The target is the transcriptional antiterminator Rof from Gammaproteobacteria.

Target sequence: MTDRPDNDDYRPISCERYAELELHIMHARRLRVAWRTPQGQHIDTLIPEDLHTRDGAEYLVARNRLGEAFIIRLDQLQRFRPL

Starting binder, a nanobody, numbered sequentially from its first residue: QVQLVESGGGLVQAGGSLRLSCAVSGRISSGGALGWFRQAPGKEREFVATIVMMFDLTLYADSVKGRFTISRDTAKNMVFLQMNSLKIEDTALYYCAVLNPDSGTLVVSAKRAGYWGQGTQVTVSS

Predicted starting complex, target first:
């Protein structure tokens, strides 16, 4: 028996934004990323590494310059832009 | 609520191999990660390897990629770290840890670990 995240409130991002993330992953571009969780607003400079889908939701896997890995649900992303 | 017990450390010559084990008791969120961290004398704990359980995704520190392999046996509730091609700079106290997501974001860093084991010493000699 596993404890699974409840993603019933997930709303997919646009196909255009998803494709932008795929290109940034392919080119290993550094991104300025802003995202929001119930705890508040977050911003960091991340290199995106992969996209995963699980239990009806999509996630970004990325790392900051300190080597910390971030797993962010895509509908929590507010902005991302290449540097 | 969660207990972690590491084993398998020891003294090994450079170029050699060791396999570390971590017995996990208690319940771990499927949205979390199990990982290995290490602390050399006079340094802070640093990330080594993790399994992000939601995707069975393994992630490694750059310094150990290609040499170390993390795995788990879910039935036995165990996590392993196979360490090959050991170098003197791999000498450290190795810790098993549980990382839980913080409001839906999982951050794989020593600062975000919720539970730690006591550690097992790995010493690599020339």
């Amino acid at each position: 028996m596993t404890d699974r995240p409840d993603n019933d409130d997930y709303r997919p991002i646009s196909c255009e934004r998803y494709a932008e993330l795929e290109l940034h992953i392919m080119h290993a571009r550094r991104l300025r990323v802003a995202w929001r969780t119930p705890q508040g607003q977050h911003i960091d400079t991340l290199i995106p590494e992969d996209l995963h889908t699980r239990d009806g939701a999509e996630y970004l896997v990325a790392r900051n310059r300190l080597g910390e890995a971030f797993i962010i649900r895509l509908d929590q992303l507010q902005r991302f832009r290449p540097l | 609520q969660v207990q972690l017990v590491e084993s398998g450390g020891g003294l090994v010559q450079a170029g050699g191999s060791l396999r570390l084990s971590c017995a996990v008791s208690g319940r771990i969120s499927s949205g979390g990660a199990l990982g290995w961290f290490r602390q050399a004398p006079g340094k802070e704990r640093e990330f080594v390897a993790t399994i992000v359980m939601m995707f069975d995704l393994t992630l490694y520190a750059d310094s150990v990629k290609g040499r170390f392999t993390i795995s788990r046996d879910t039935a036995k509730n165990m996590v392993f770290l196979q360490m090959n091609s050991l170098k003197i700079e791999d000498t450290a106290l190795y810790y098993c840890a549980v990382l839980n997501p913080d409001s839906g974001t999982l951050v794989v860093s020593a600062k975000r670990a919720g539970y730690w084991g006591q550690g097992t010493q790995v010493t690599v000699s020339s």

Every structure and every change in binding described here was computed, not measured.

Trial 1 tested the mutation threonine 105 to valine, in CDR3. Thr105 had hydrogen-bonded to the target's Trp35. Following this mutation, the binder was predicted to bind the target more tightly, and Val105 joined the current lead. The valine lay against the target's Trp35 and Ile72, while the binder's Ser103 lost its contact with the target's Gln39. The likely reason is that a greasy side chain suits these two nonpolar neighbors better than a polar one.

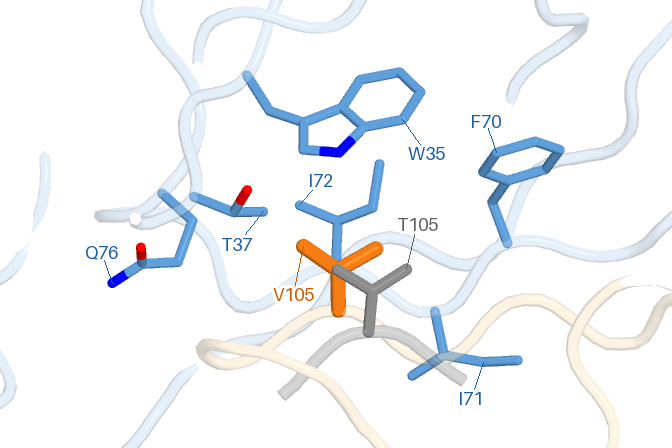
Threonine 105 to valine, with the old side chain in gray, the new one in orange and target residues, including Trp35 and Ile72, in blue. In every panel, a dashed line is a polar contact in that particular model; the discussion ignores those that don't recur across predictions.

Trial 2 combined three CDR3 mutations: serine 103 to asparagine, valine 105 to leucine and valine 108 to leucine. Ser103 had touched the target's Thr37, Val105 its Trp35 and Ile72, and Val108 had paired backbone to backbone with its Ala69. With these mutations, the binder likely ranked far below the current lead, which stayed unchanged. The model could not place the variant reliably, so the contacts offer no explanation, and the three effects cannot be separated.

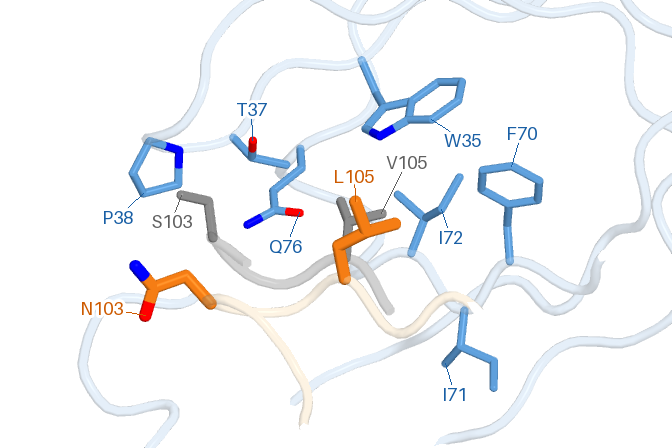
Valine 105 to leucine and serine 103 to asparagine, near the target's Trp35, Thr37, Pro38 and Ile72.

Trial 3 moved to CDR1 and CDR2, with arginine 27 to histidine, serine 30 to phenylalanine and methionine 54 to valine. Arg27 had made only marginal contact with the target's Asp3. The Ser30 side chain had hydrogen-bonded to the backbone of the target's Asp3 and Arg4, and Met54 had covered its Pro5, Arg54 and Tyr59. The three mutations on the target: probable impairment, and a large one, so none was kept. His27 found no stable partner, Phe30 only grazed the target's Arg54 and Asp55, and Val54 kept Arg54 alone. Phenylalanine's side chain cannot form hydrogen bonds as serine's does, which may have contributed.

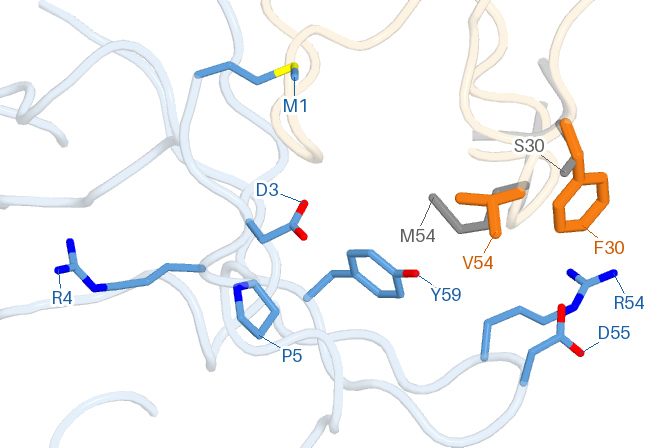
Serine 30 to phenylalanine and methionine 54 to valine, near the target's Asp3, Arg4, Pro5, Arg54 and Tyr59.

Trial 4 tested a single CDR3 mutation, leucine 106 to tryptophan. Leu106 had sat against the target's Ile71 and paired with it backbone to backbone. Against the target, the Trp106 variant was predicted to perform far worse than the current lead, and Leu106 stayed. Trp106 kept both interactions and added the target's Tyr59, but the binder's Phe55 lost the target's His52, and Ser103 shifted from Thr37 to Pro38. Two large aromatic side chains, Trp106 and Phe55, may have crowded each other.

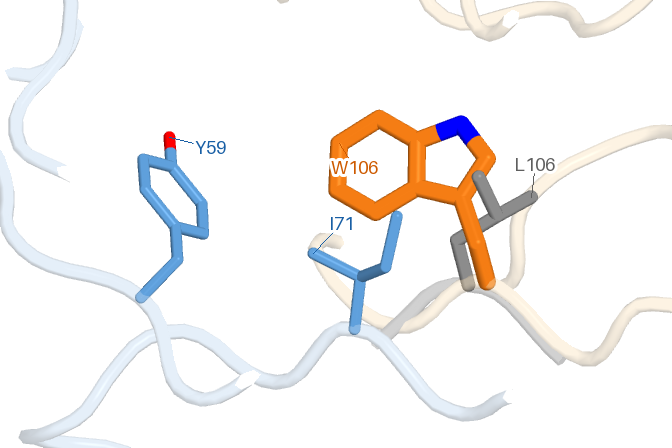
Leucine 106 to tryptophan, beside the target's Tyr59 and Ile71.

Trial 5 combined isoleucine 28 to serine and serine 30 to lysine in CDR1 with phenylalanine 55 to tyrosine in CDR2. Ile28 had made slight contact with the target's Thr2 and Asp3, Ser30 had hydrogen-bonded to the backbone of Asp3 and Arg4, and Phe55 had covered His52, Arg54, Tyr59 and Ile71. Given these mutations, the model expected binding that was greatly diminished, and the current lead stood. It gave no dependable placement, so the cause remains open.

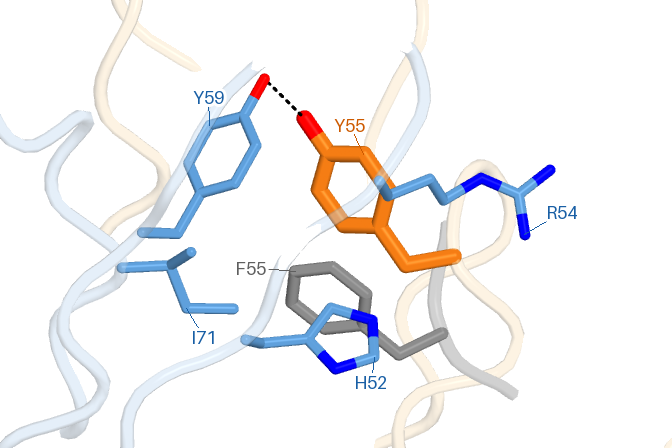
Phenylalanine 55 to tyrosine, near the target's His52, Arg54, Tyr59 and Ile71.

Trial 6 brought together phenylalanine 55 to leucine, aspartate 102 to asparagine and leucine 106 to tryptophan. Phe55 had its four target neighbors, Asp102 made faint contact with the target's Thr37 and Gln39, and Leu106 sat on Ile71. Predicted effect on affinity of the three mutations: strongly beneficial. All three were carried forward with Val105. Trp106 again reached the target's Tyr59 and Ile71, Leu55 kept Arg54 and Tyr59, and Asn102 touched Thr37 and hydrogen-bonded to Gln39. The binder's Asp56 also formed a salt bridge with the target's Arg54. Since Trp106 had failed without the other two, the smaller Leu55 may have made room for it, though Asn102 could also have helped.

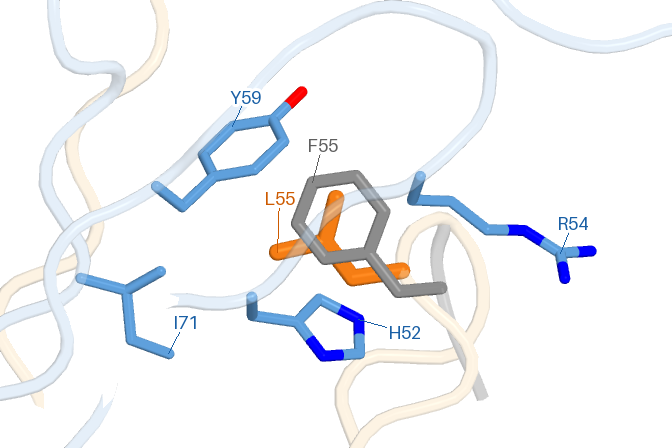
Phenylalanine 55 to leucine, with the old binder laid onto the new pose, near the target's His52, Arg54, Tyr59 and Ile71.

Trial 7 combined asparagine 102 to histidine, glycine 104 to glutamine and tryptophan 106 to tyrosine. Asn102 had held the target's Thr37 and Gln39, Gly104 had paired backbone to backbone with Arg73, and Trp106 had covered Tyr59 and Ile71. Following these mutations, the binder was predicted to bind the target much less tightly, and the current lead stayed. His102 lost steady contact and Tyr106 no longer reached Tyr59, although Gln104 kept its pairing and also lay against Arg73. The loss could come from any of the three.

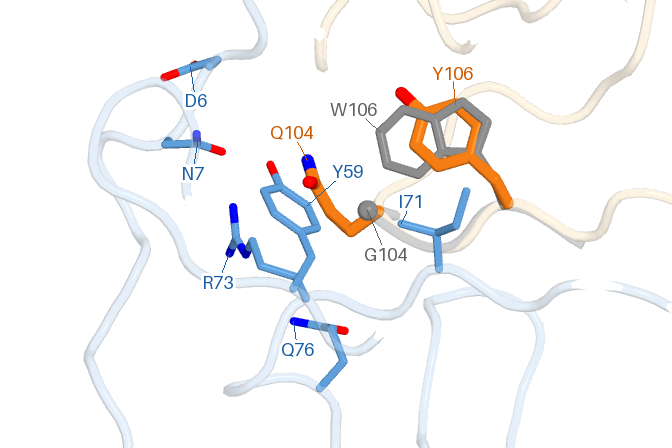
Glycine 104 to glutamine and tryptophan 106 to tyrosine, near the target's Tyr59, Ile71, Arg73 and Gln76.

Trial 8 changed one CDR2 residue, leucine 57 to asparagine. Leu57 had rested on the target's His52 and Ile71. With this mutation, the binder likely ranked far below the current lead, which kept Leu57. No trustworthy placement emerged, but a polar asparagine would be expected to suit the greasy Ile71 poorly.

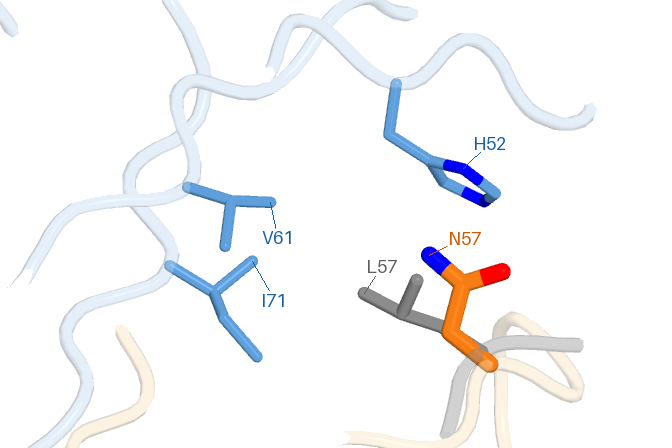
Leucine 57 to asparagine, the variant laid onto the earlier design's pose, near the target's His52, Val61 and Ile71.

Trial 9 tested tryptophan 106 to tyrosine alone. Trp106 had covered the target's Tyr59 and Ile71 while pairing with Ile71's backbone. Tryptophan 106 to tyrosine on the target: probable impairment, again large, so Trp106 stayed. Tyr106 kept Ile71 and the pairing but lost Tyr59, and the binder's Asn102 let go of Thr37 and Gln39. Tyrosine's smaller aromatic surface probably covered less of the target.

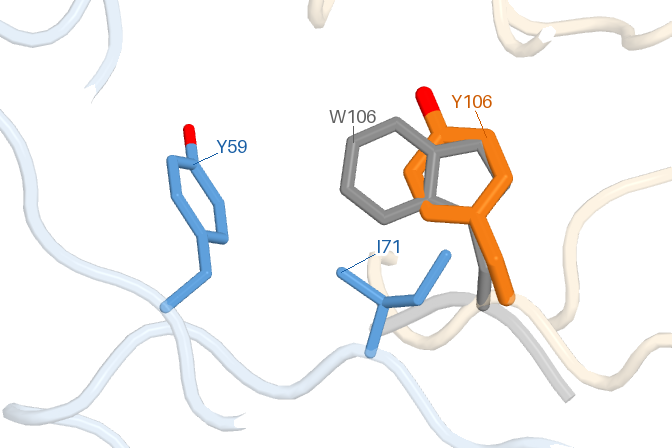
Tryptophan 106 to tyrosine, beside the target's Tyr59 and Ile71.

Trial 10 combined methionine 54 to aspartate, asparagine 102 to threonine and serine 103 to tyrosine. Met54 had touched the target's Pro5, Asn102 its Thr37 and Gln39, and Ser103 its Pro38. Against the target, this variant was predicted to perform worse than the current lead, and nothing was adopted. Tyr103 gained the target's Gln76, but Asp54 made only faint contact and Thr102 lost the hydrogen bond to Gln39, a plausible part of the cost.

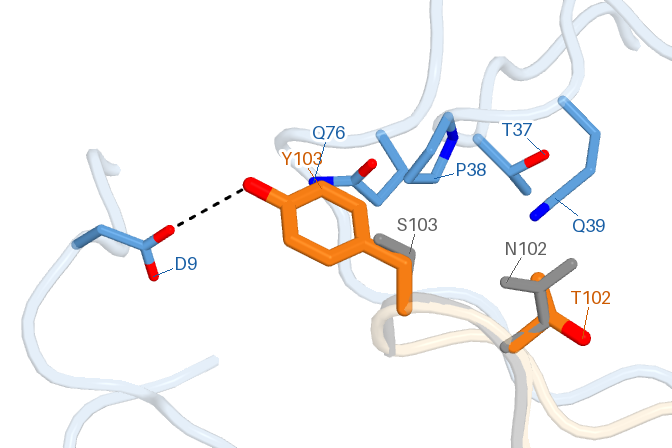
Serine 103 to tyrosine and asparagine 102 to threonine, near the target's Thr37, Pro38, Gln39 and Gln76.

Trial 11 combined serine 30 to arginine, leucine 55 to lysine and serine 109 to asparagine. Ser30 had only grazed the target's Pro5, Leu55 had covered Arg54 and Tyr59, and Ser109 had touched Glu68. Given these mutations, the model expected binding that was greatly diminished, and the current lead held. The pose was unreliable, but Lys55 would bring positive charge toward the target's positive Arg54.

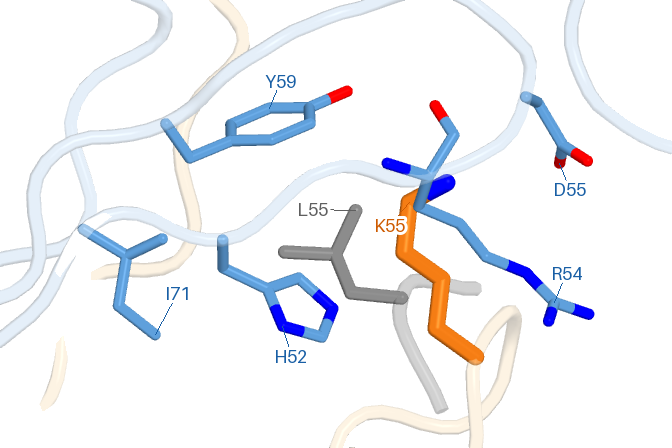
Leucine 55 to lysine, the variant laid onto the earlier design's pose, near the target's His52, Arg54, Tyr59 and Ile71.

Trial 12 combined asparagine 102 to isoleucine, glycine 104 to glutamine and valine 107 to alanine. Asn102 had held the target's Thr37 and Gln39, Gly104 had paired with Arg73, and Val107 had touched Phe70. Predicted effect on affinity: detrimental, so the current lead was unchanged. Gln104 gained contact with Arg73 and Gln76, and Ala107 kept Phe70, but Ile102, whose side chain cannot hydrogen-bond, lost Gln39.

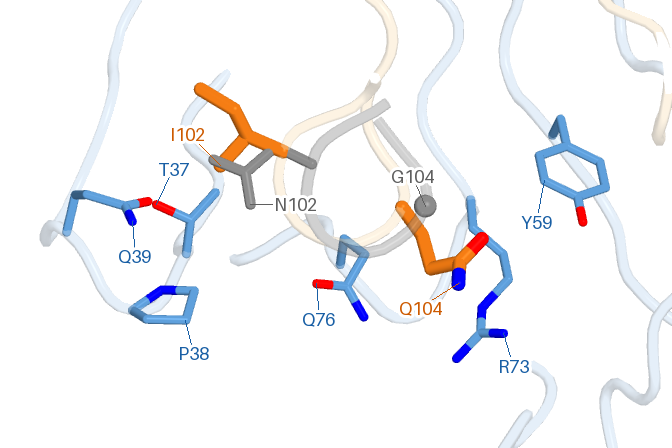
Glycine 104 to glutamine and asparagine 102 to isoleucine, near the target's Thr37, Gln39, Arg73 and Gln76.

Trial 13 combined aspartate 56 to arginine, serine 103 to asparagine and serine 109 to alanine. Asp56 had formed the salt bridge with the target's Arg54, Ser103 had touched Pro38, and Ser109 had touched Glu68. Following these mutations, the binder was predicted to bind the target more tightly, and all three joined the current lead. Arg56 put like charges close together, yet Asn103 gained a hydrogen bond to the target's Gln76, which may have helped outweigh that. Ala109 kept Glu68.

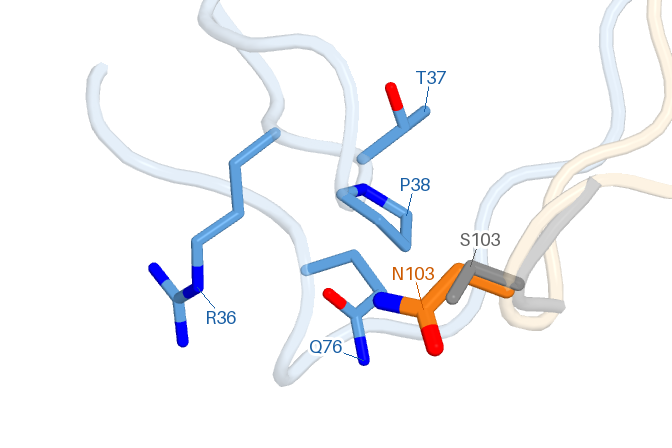
Serine 103 to asparagine, near the target's Arg36, Thr37, Pro38 and Gln76.

Trial 14 combined arginine 56 to aspartate, asparagine 102 to glutamate and valine 108 to isoleucine. Arg56 sat close to the target's Arg54, Asn102 held Thr37 and Gln39, and Val108 paired with Ala69. With these mutations, the binder likely ranked alongside the current lead, which was retained. Asp56 restored the salt bridge, Glu102 lost Gln39, and Ile108 kept its contacts, so a gain and a loss may have canceled.

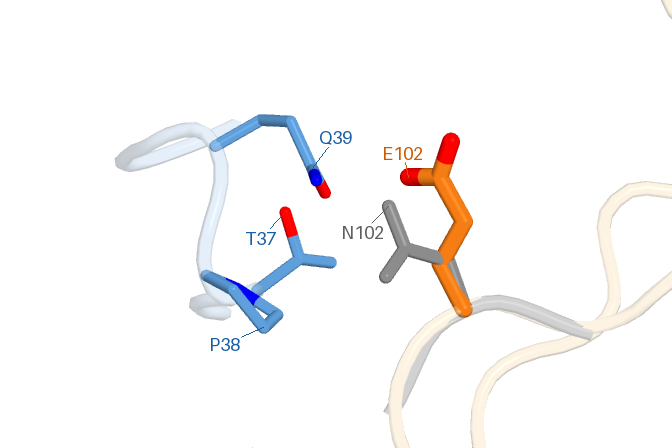
Asparagine 102 to glutamate, near the target's Thr37, Pro38 and Gln39.

Trial 15 tested valine 105 to tyrosine alone. Val105 had lain against the target's Trp35, Ile72 and Gln76. Valine 105 to tyrosine on the target: probable impairment, a large one, so Val105 stayed. Tyr105 reached Thr37 and His42 but lost Gln76, while the binder's Asn102 lost both its partners and Phe47 lost Glu68. The bulkier side chain probably disturbed its neighbors.

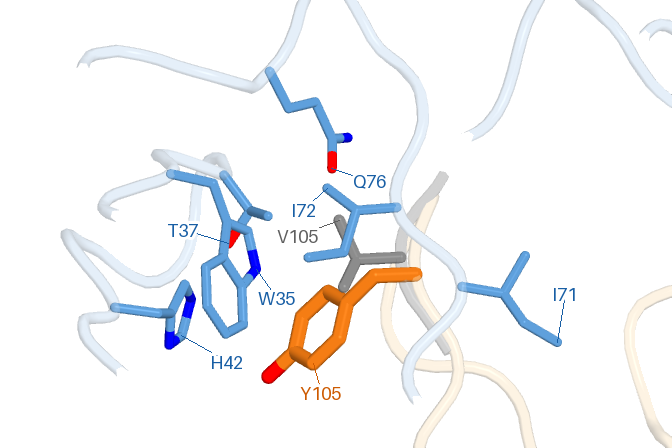
Valine 105 to tyrosine, near the target's Trp35, Thr37, His42, Ile72 and Gln76.

Trial 16 combined glycine 104 to tryptophan, tryptophan 106 to methionine and alanine 110 to glutamate. Gly104 had paired with the target's Arg73, Trp106 had covered Tyr59 and Ile71, and Ala110 had made a backbone hydrogen bond to Glu68. Against the target, this variant was predicted to perform far worse than the current lead. Trp104 lost the pairing, Met106 lost Tyr59, and Glu110 found no steady contact, perhaps partly because its negative charge faced the target's negative Glu68.

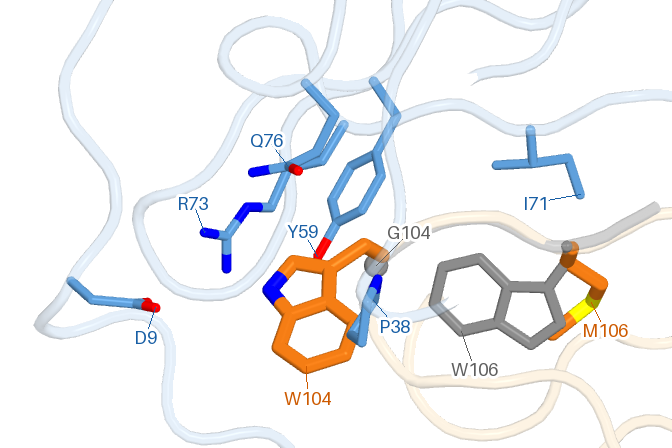
Glycine 104 to tryptophan and tryptophan 106 to methionine, near the target's Pro38, Tyr59, Ile71 and Arg73.

The best design overall was therefore the one from trial 13, predicted to bind far better than the starting binder.

Final sequence: QVQLVESGGGLVQAGGSLRLSCAVSGRISSGGALGWFRQAPGKEREFVATIVMMLRLTLYADSVKGRFTISRDTAKNMVFLQMNSLKIEDTALYYCAVLNPNNGVWVVAAKRAGYWGQGTQVTVSS

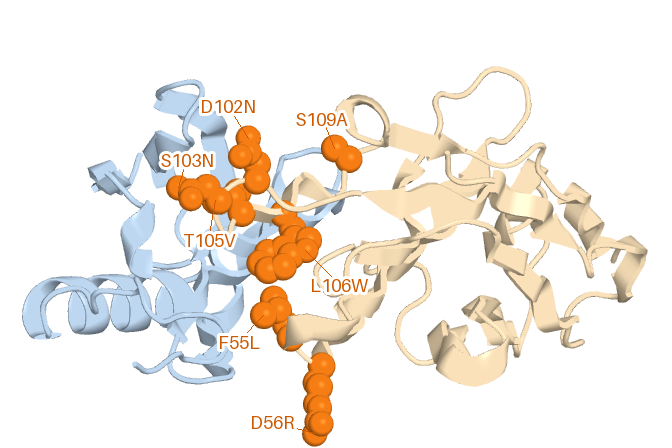
The whole final complex, with the target in pale blue, the binder in pale orange and the side chains that differ from the start as orange spheres.

The predictions favor a CDR3 that runs along the target's Glu68 to Arg73 stretch, pairing through the backbone at positions 104, 106 and 108. Position 106 wants tryptophan over Tyr59 and Ile71, but only in a suitable setting: it failed beside Phe55 and Asp102 and succeeded with Leu55 and Asn102. Position 105 wants a compact, greasy valine against Trp35 and Ile72; threonine ranked lower and tyrosine much lower. Leucine is favored at 57, where asparagine alone was costly.

Other lessons are less certain because mutations came together. Leucine at 55 and asparagine at 102 and 103 all belong to the best design, though glutamate at 102 appeared in a variant that broke even. Position 56 accepted either charge in such company. Glycine at 104 and small residues at 109 and 110 look prudent, since larger replacements there appeared only in losing combinations. What to avoid, on these predictions, is a polar residue at 57, extra bulk at 105, and any trade of Trp106 for a smaller side chain.